Mutating a nanobody against a META domain-containing protein from Ponticoccus

Target, the META domain-containing protein or one domain of it: MRYLVLVAGLAVAGCGAQPETIPGLWQIETLDGEAFAARATVDLSEPGRISGKAPCNGYFGSREGTLPALDLGPIASTQMACPDLSDEGRFFERLEAMTSAVEEGGKLVLSDGAGGGMVFVPAPAE

Starting nanobody, numbered sequentially along the chain: QVQLVESGGGLVQAGDSLRLSCAASGLTARIDFVGWFRQAPGREREFVASIDMKNNWTYGTDSVKGRFAISRDNAKNTMYLQMNSLKPEDTAVYYCAAFDGTTRGRLYEYWGQGTQVTVSS

All structures and effects described here are model predictions, untested by experiment.

The first design makes the binder mutation Y108→L, and the calculation strongly disfavors it. In the starting nanobody, this CDR3 tyrosine lies against target A76 and Q79, and its backbone hydrogen-bonds to Q79. With leucine, the binder cannot be placed reliably on the target. Leucine offers the same backbone groups, so the likely problem is the loss of the broad, flat ring. The starting design remains the current lead.

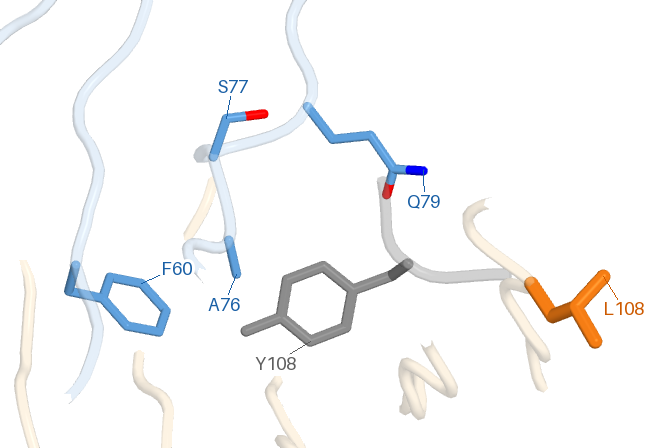
Y108→L laid onto the earlier design's pose, with the old side chain in gray, the new one in orange and target F60, A76, S77 and Q79 in blue. In every panel, a dashed line is a polar contact in that particular model; the text goes by what most predictions agree on, which may be fewer bonds.

W57→Y, in CDR2, is predicted to strengthen binding. The tryptophan rests against target P47, G48 and R49. Tyrosine keeps the G48 and R49 contacts and forms a hydrogen bond to the backbone of P47, while binder R106 gains contact with target I75. A smaller ring with a polar tip may better suit this stretch of accessible backbone. This design becomes the current lead.

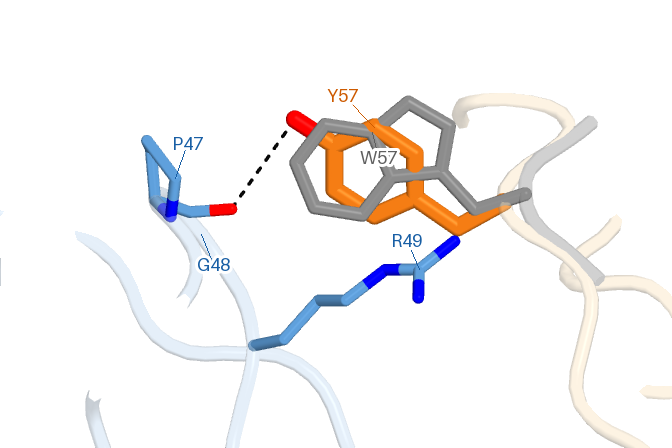
W57→Y beside target P47, G48 and R49.

With S50→R and Y59→G together, the modelled interface deteriorates sharply. Both original CDR2 residues touch target F60, and Y59 also hydrogen-bonds to the backbone of target G61. The mutant has no dependable binding position. Arginine may crowd F60, and glycine removes a ring that covers it, but the two effects cannot be separated. Neither mutation is kept.

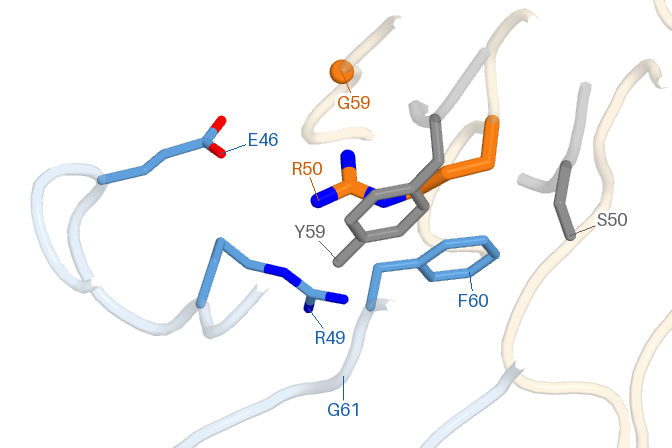
S50→R and Y59→G with target E46, R49, F60 and G61.

Y108→F is favored by the calculation. Phenylalanine preserves the backbone hydrogen bond to target Q79, while its side-chain contact shifts from Q79 to target F60. Binder F33 also picks up target G61. Removing the hydroxyl while keeping the ring plausibly lets the residue settle against a nonpolar surface. The mutation joins Y57 in the current lead.

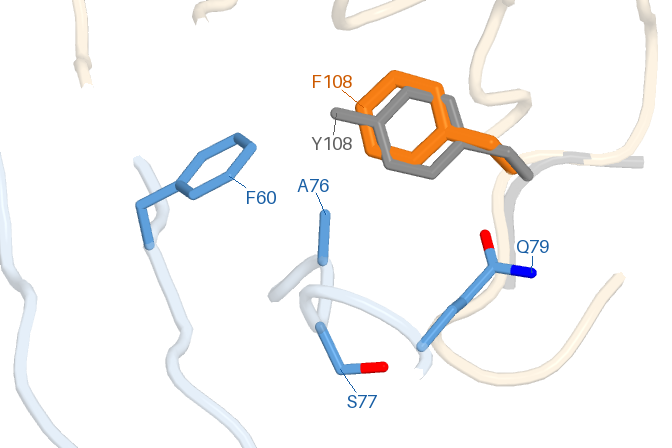
Y108→F among target F60, A76, S77 and Q79.

The next design combines D52→E with F99→L, and the modelled interface improves. In CDR2, D52 only grazes target S62, whereas glutamate, one methylene longer, reaches it with a hydrogen bond. In CDR3, L99 keeps the phenylalanine's contact with target A76 but gives up P74.

Nearby binder residues adjust: F33 trades target G61 for P74, Y57 gains S62, Y59 trades R49 for G61, and F108 leaves F60. The new hydrogen bond is an attractive explanation, but neither mutation is tested alone. Both pass into the current lead.

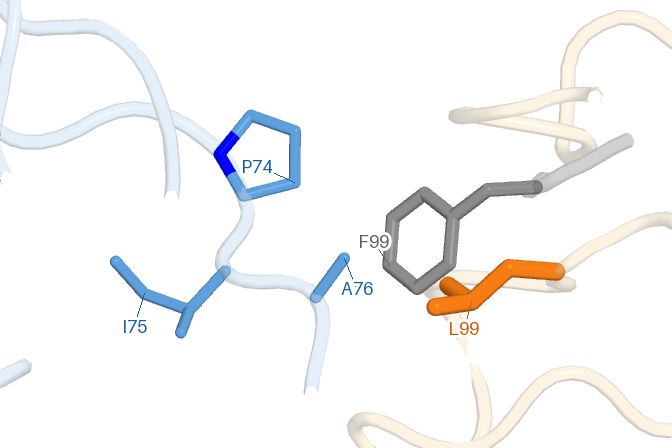
F99→L next to target P74, I75 and A76.

Pairing G101→P with G105→Y in CDR3 leaves predicted binding about the same. Position 101 makes no lasting target contact in either form. G105 only brushes target I75, while tyrosine reaches L85 and G89. Elsewhere, binder E52 gains target P74 and W111 gains M80, but binder Y57 loses R49, L107 loses Q79, and Y59 loses its hydrogen bond to G61. Gains and losses appear to cancel, and the current lead stands.

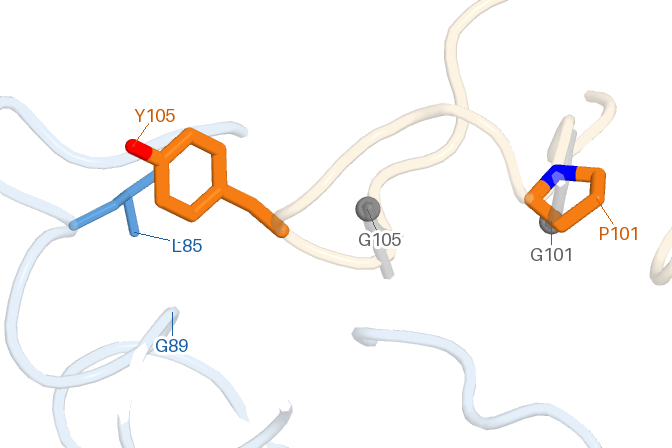
G105→Y and G101→P with target L85 and G89, the old binder laid onto the new pose.

The calculation is indifferent to R30→S with D32→A, both in CDR1. Residue 30 has no stable partner on the target before or after, and alanine at 32 touches target P74 as aspartate does. Neither charge seems important to the interface, and the pair is not carried forward.

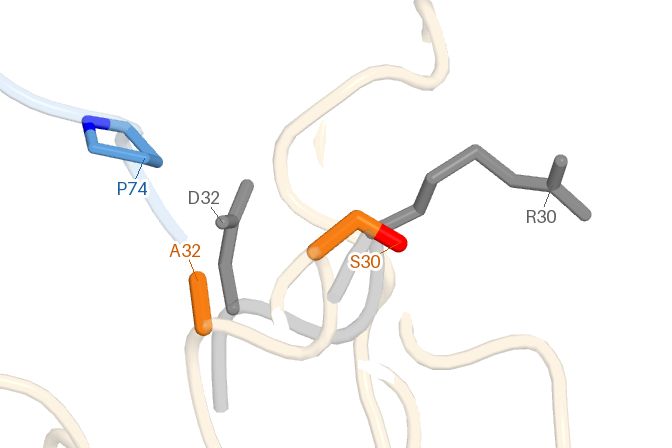
D32→A and R30→S, shown with target P74.

T102→A leaves the modelled interface essentially unchanged. Neither side chain engages the target consistently, a reminder that a residue can lie in CDR3 without being part of the contact surface. The current lead keeps threonine.

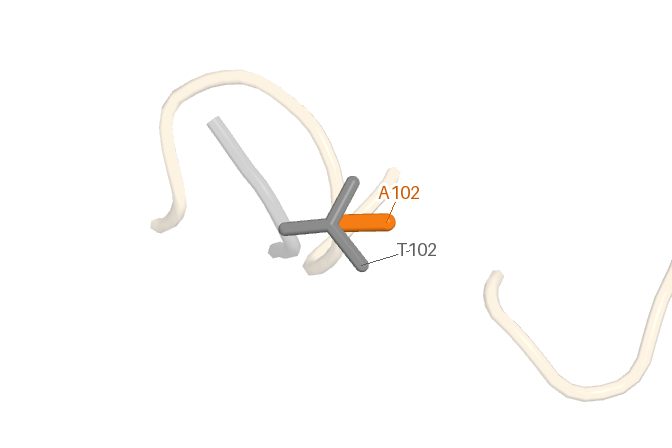
T102→A, with no target residue near enough to draw.

For V34→L, the calculation shows no clear preference. Although it adjoins binder F33, which does meet the target, this CDR1 position makes no persistent contact with either side chain. Valine stays.

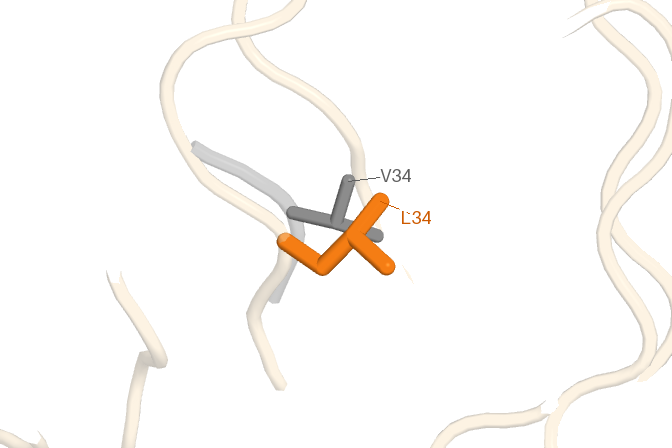
V34→L, with no target residue within drawing range.

Y59→F together with F108→I is predicted to weaken binding greatly. In the current lead, Y59 lies against target F60 and G61 and hydrogen-bonds to the backbone of G61 and S62, while F108 contacts target A76 and Q79. The double mutant finds no convincing placement. Its resemblance to Y108→L points to the missing ring at 108, although the lost hydroxyl at 59 could contribute. Both mutations are dropped.

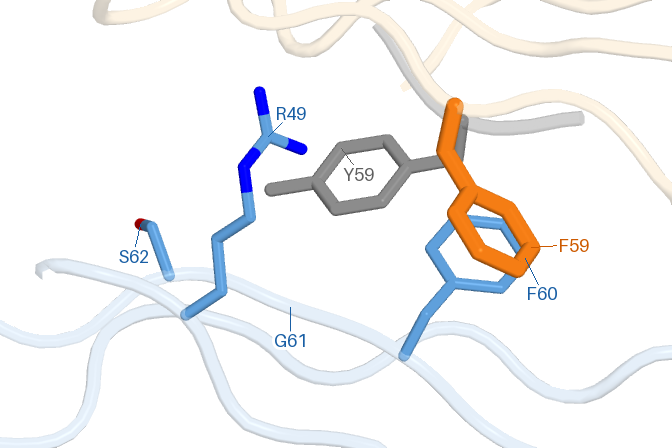
Y59→F laid onto the earlier design's pose, near target R49, F60, G61 and S62.

A design carrying Y57→H and R106→D is disfavored by the calculation. Histidine keeps the contact with target R49 but loses S62. In CDR3, R106 runs along target I75, A76 and F92 and forms a salt bridge with E96 on a target helix. Aspartate retains the backbone pairing with target S77 and the F92 contact, but loses I75, A76 and the salt bridge. A short, negative side chain near E96 is a plausible cause, though H57 may share the cost. The design is set aside.

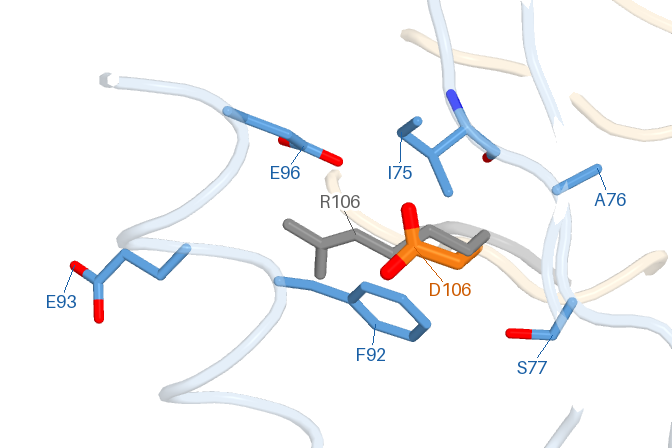
R106→D with target I75, A76, S77, F92, E93 and E96.

With Y59→M, the modelled interface deteriorates. Methionine still touches target F60, but the contact with G61 and the hydrogen bonds to the target backbone disappear. A flexible hydrophobic chain apparently covers this strand less well than a ring does. Tyrosine is retained.

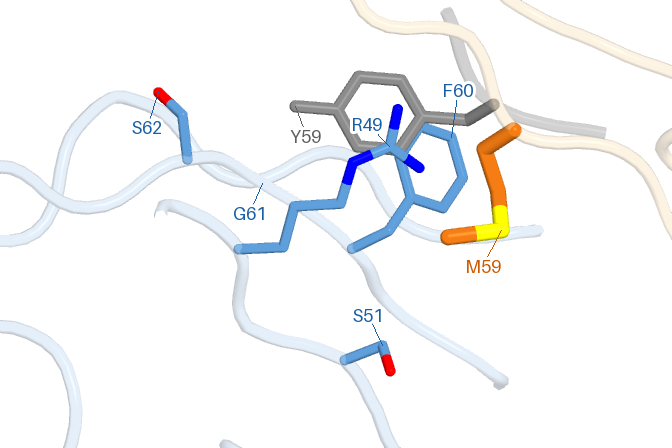
Y59→M beside target R49, S51, F60, G61 and S62.

T103→R makes little difference to predicted binding. Threonine at this CDR3 position has no regular contact with the target, and arginine finds none despite its length and charge. The mutation is not adopted.

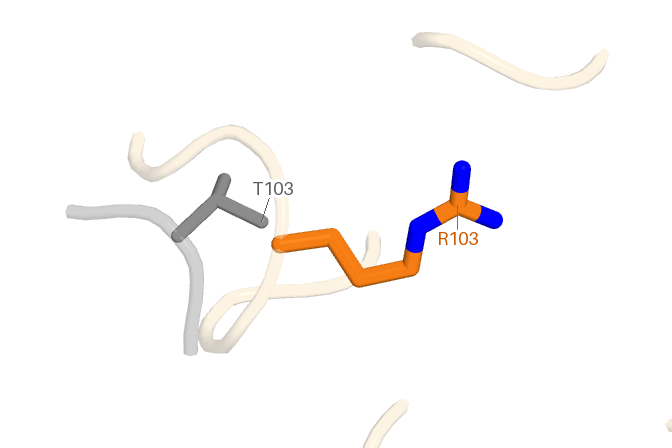
T103→R, with no target residue close enough to show.

The calculation strongly disfavors F108→H. Phenylalanine sits against target A76 and Q79, whereas the histidine design cannot be positioned with any certainty. Histidine is aromatic, but smaller and more polar. Taken with the tyrosine and leucine results, this suggests that the site needs a larger, mostly nonpolar ring. F108 stays.

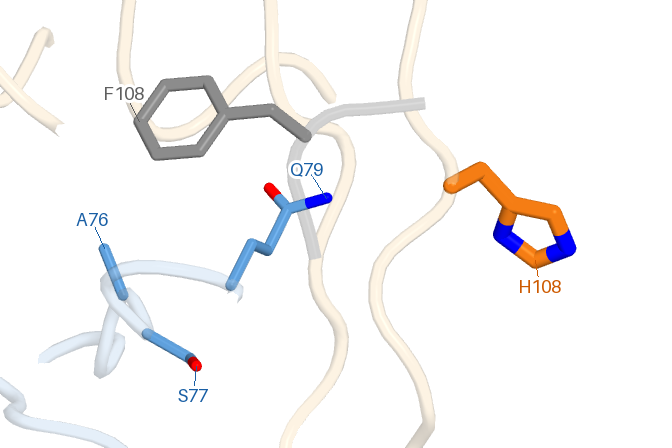
F108→H laid onto the earlier design's pose, by target A76, S77 and Q79.

L99→Y is predicted to weaken binding. Tyrosine keeps leucine's contact with target A76, adds one with I75 and hydrogen-bonds to the I75 backbone. These gains do not explain the outcome, and they show that a design with added contacts can still fare worse. The current lead keeps leucine.

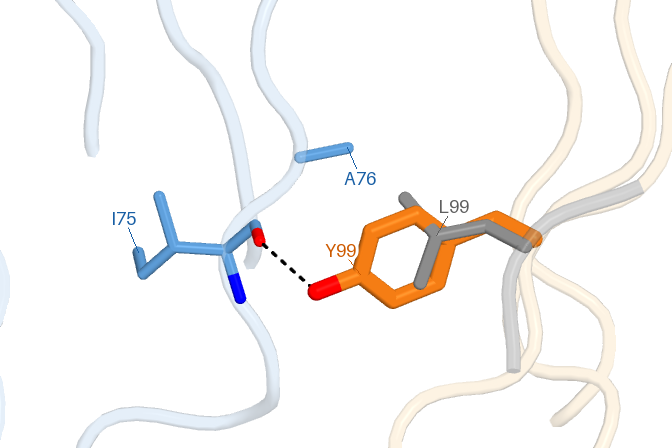
L99→Y against target I75 and A76.

When T58→W is combined with Y59→L, the modelled interface deteriorates severely. The backbone of binder T58 hydrogen-bonds to target R49, but tryptophan there holds no lasting contact. Leucine at 59 keeps only target F60, and binder Y57 loses S62. This part of CDR2 seems to loosen as a whole. Leucine repeats the losses seen with methionine, though its share of the damage is unknown, and neither mutation is kept.

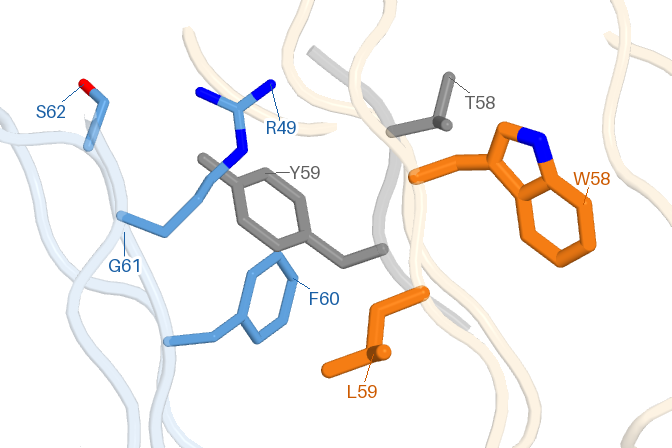
Y59→L and T58→W with target R49, F60, G61 and S62.

Y59→W is neither favored nor disfavored by the calculation. Tryptophan covers both target F60 and G61, but lacks tyrosine's hydrogen bonds to the backbone of G61 and S62. Compared with methionine, this suggests that broad aromatic coverage matters, and that the hydrogen bonds are either dispensable or offset by the larger ring. The current lead is unchanged.

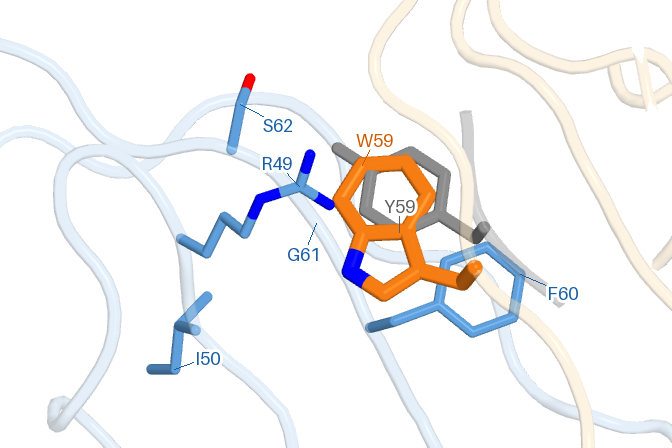
Y59→W near target R49, I50, F60, G61 and S62.

The best design overall carries D52→E, W57→Y, F99→L and Y108→F. The calculation strongly favors it over the starting nanobody and models its interface with confidence.

Its sequence is: QVQLVESGGGLVQAGDSLRLSCAASGLTARIDFVGWFRQAPGREREFVASIEMKNNYTYGTDSVKGRFAISRDNAKNTMYLQMNSLKPEDTAVYYCAALDGTTRGRLFEYWGQGTQVTVSS

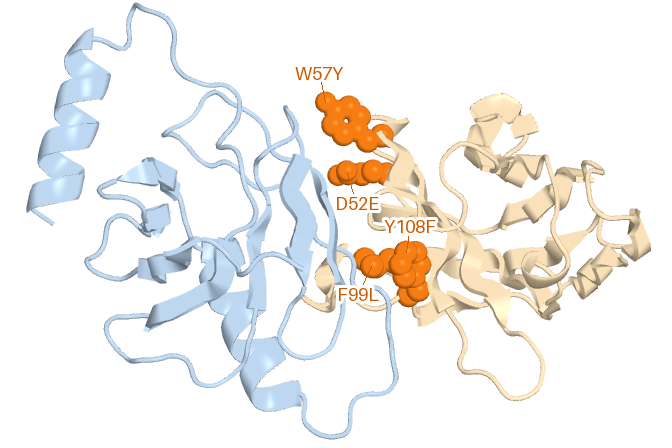
The whole final complex, with the target in pale blue, the binder in pale orange and the side chains that differ from the start as orange spheres.

The predictions favor a binder that covers two neighboring surfaces of this target. The first comprises the strand residues R49, F60, G61 and S62. Binder F33, F47, S50 and Y59 gather around F60, and position 59 does best with a large aromatic residue, tyrosine or tryptophan, that also reaches G61. Tyrosine is preferred to tryptophan at binder position 57, the backbone of T58 holds target R49, and binder E52 and N55 offer hydrogen bonds to target S62.

The second surface is the target loop from P74 to Q79, with helix residues F92 and E96 beside it. Here the predictions favor a six-membered aromatic ring at binder position 108, with phenylalanine ahead of tyrosine. Leucine at 99, favored jointly with E52, meets target A76, while binder F33 and L107 add nonpolar contacts along the loop. A long, positive side chain appears to suit position 106, where arginine spans the loop and reaches target E96.

The calculation argues against leucine or histidine at binder position 108, methionine at 59 and tyrosine at 99. It also disfavors the paired mutations that put arginine at 50, tryptophan at 58 or aspartate at 106, although their individual effects are unresolved. The mutations tried at 30, 32, 34, 101, 102, 103 and 105, mostly at or beyond the edge of the interface, offer no predicted gain.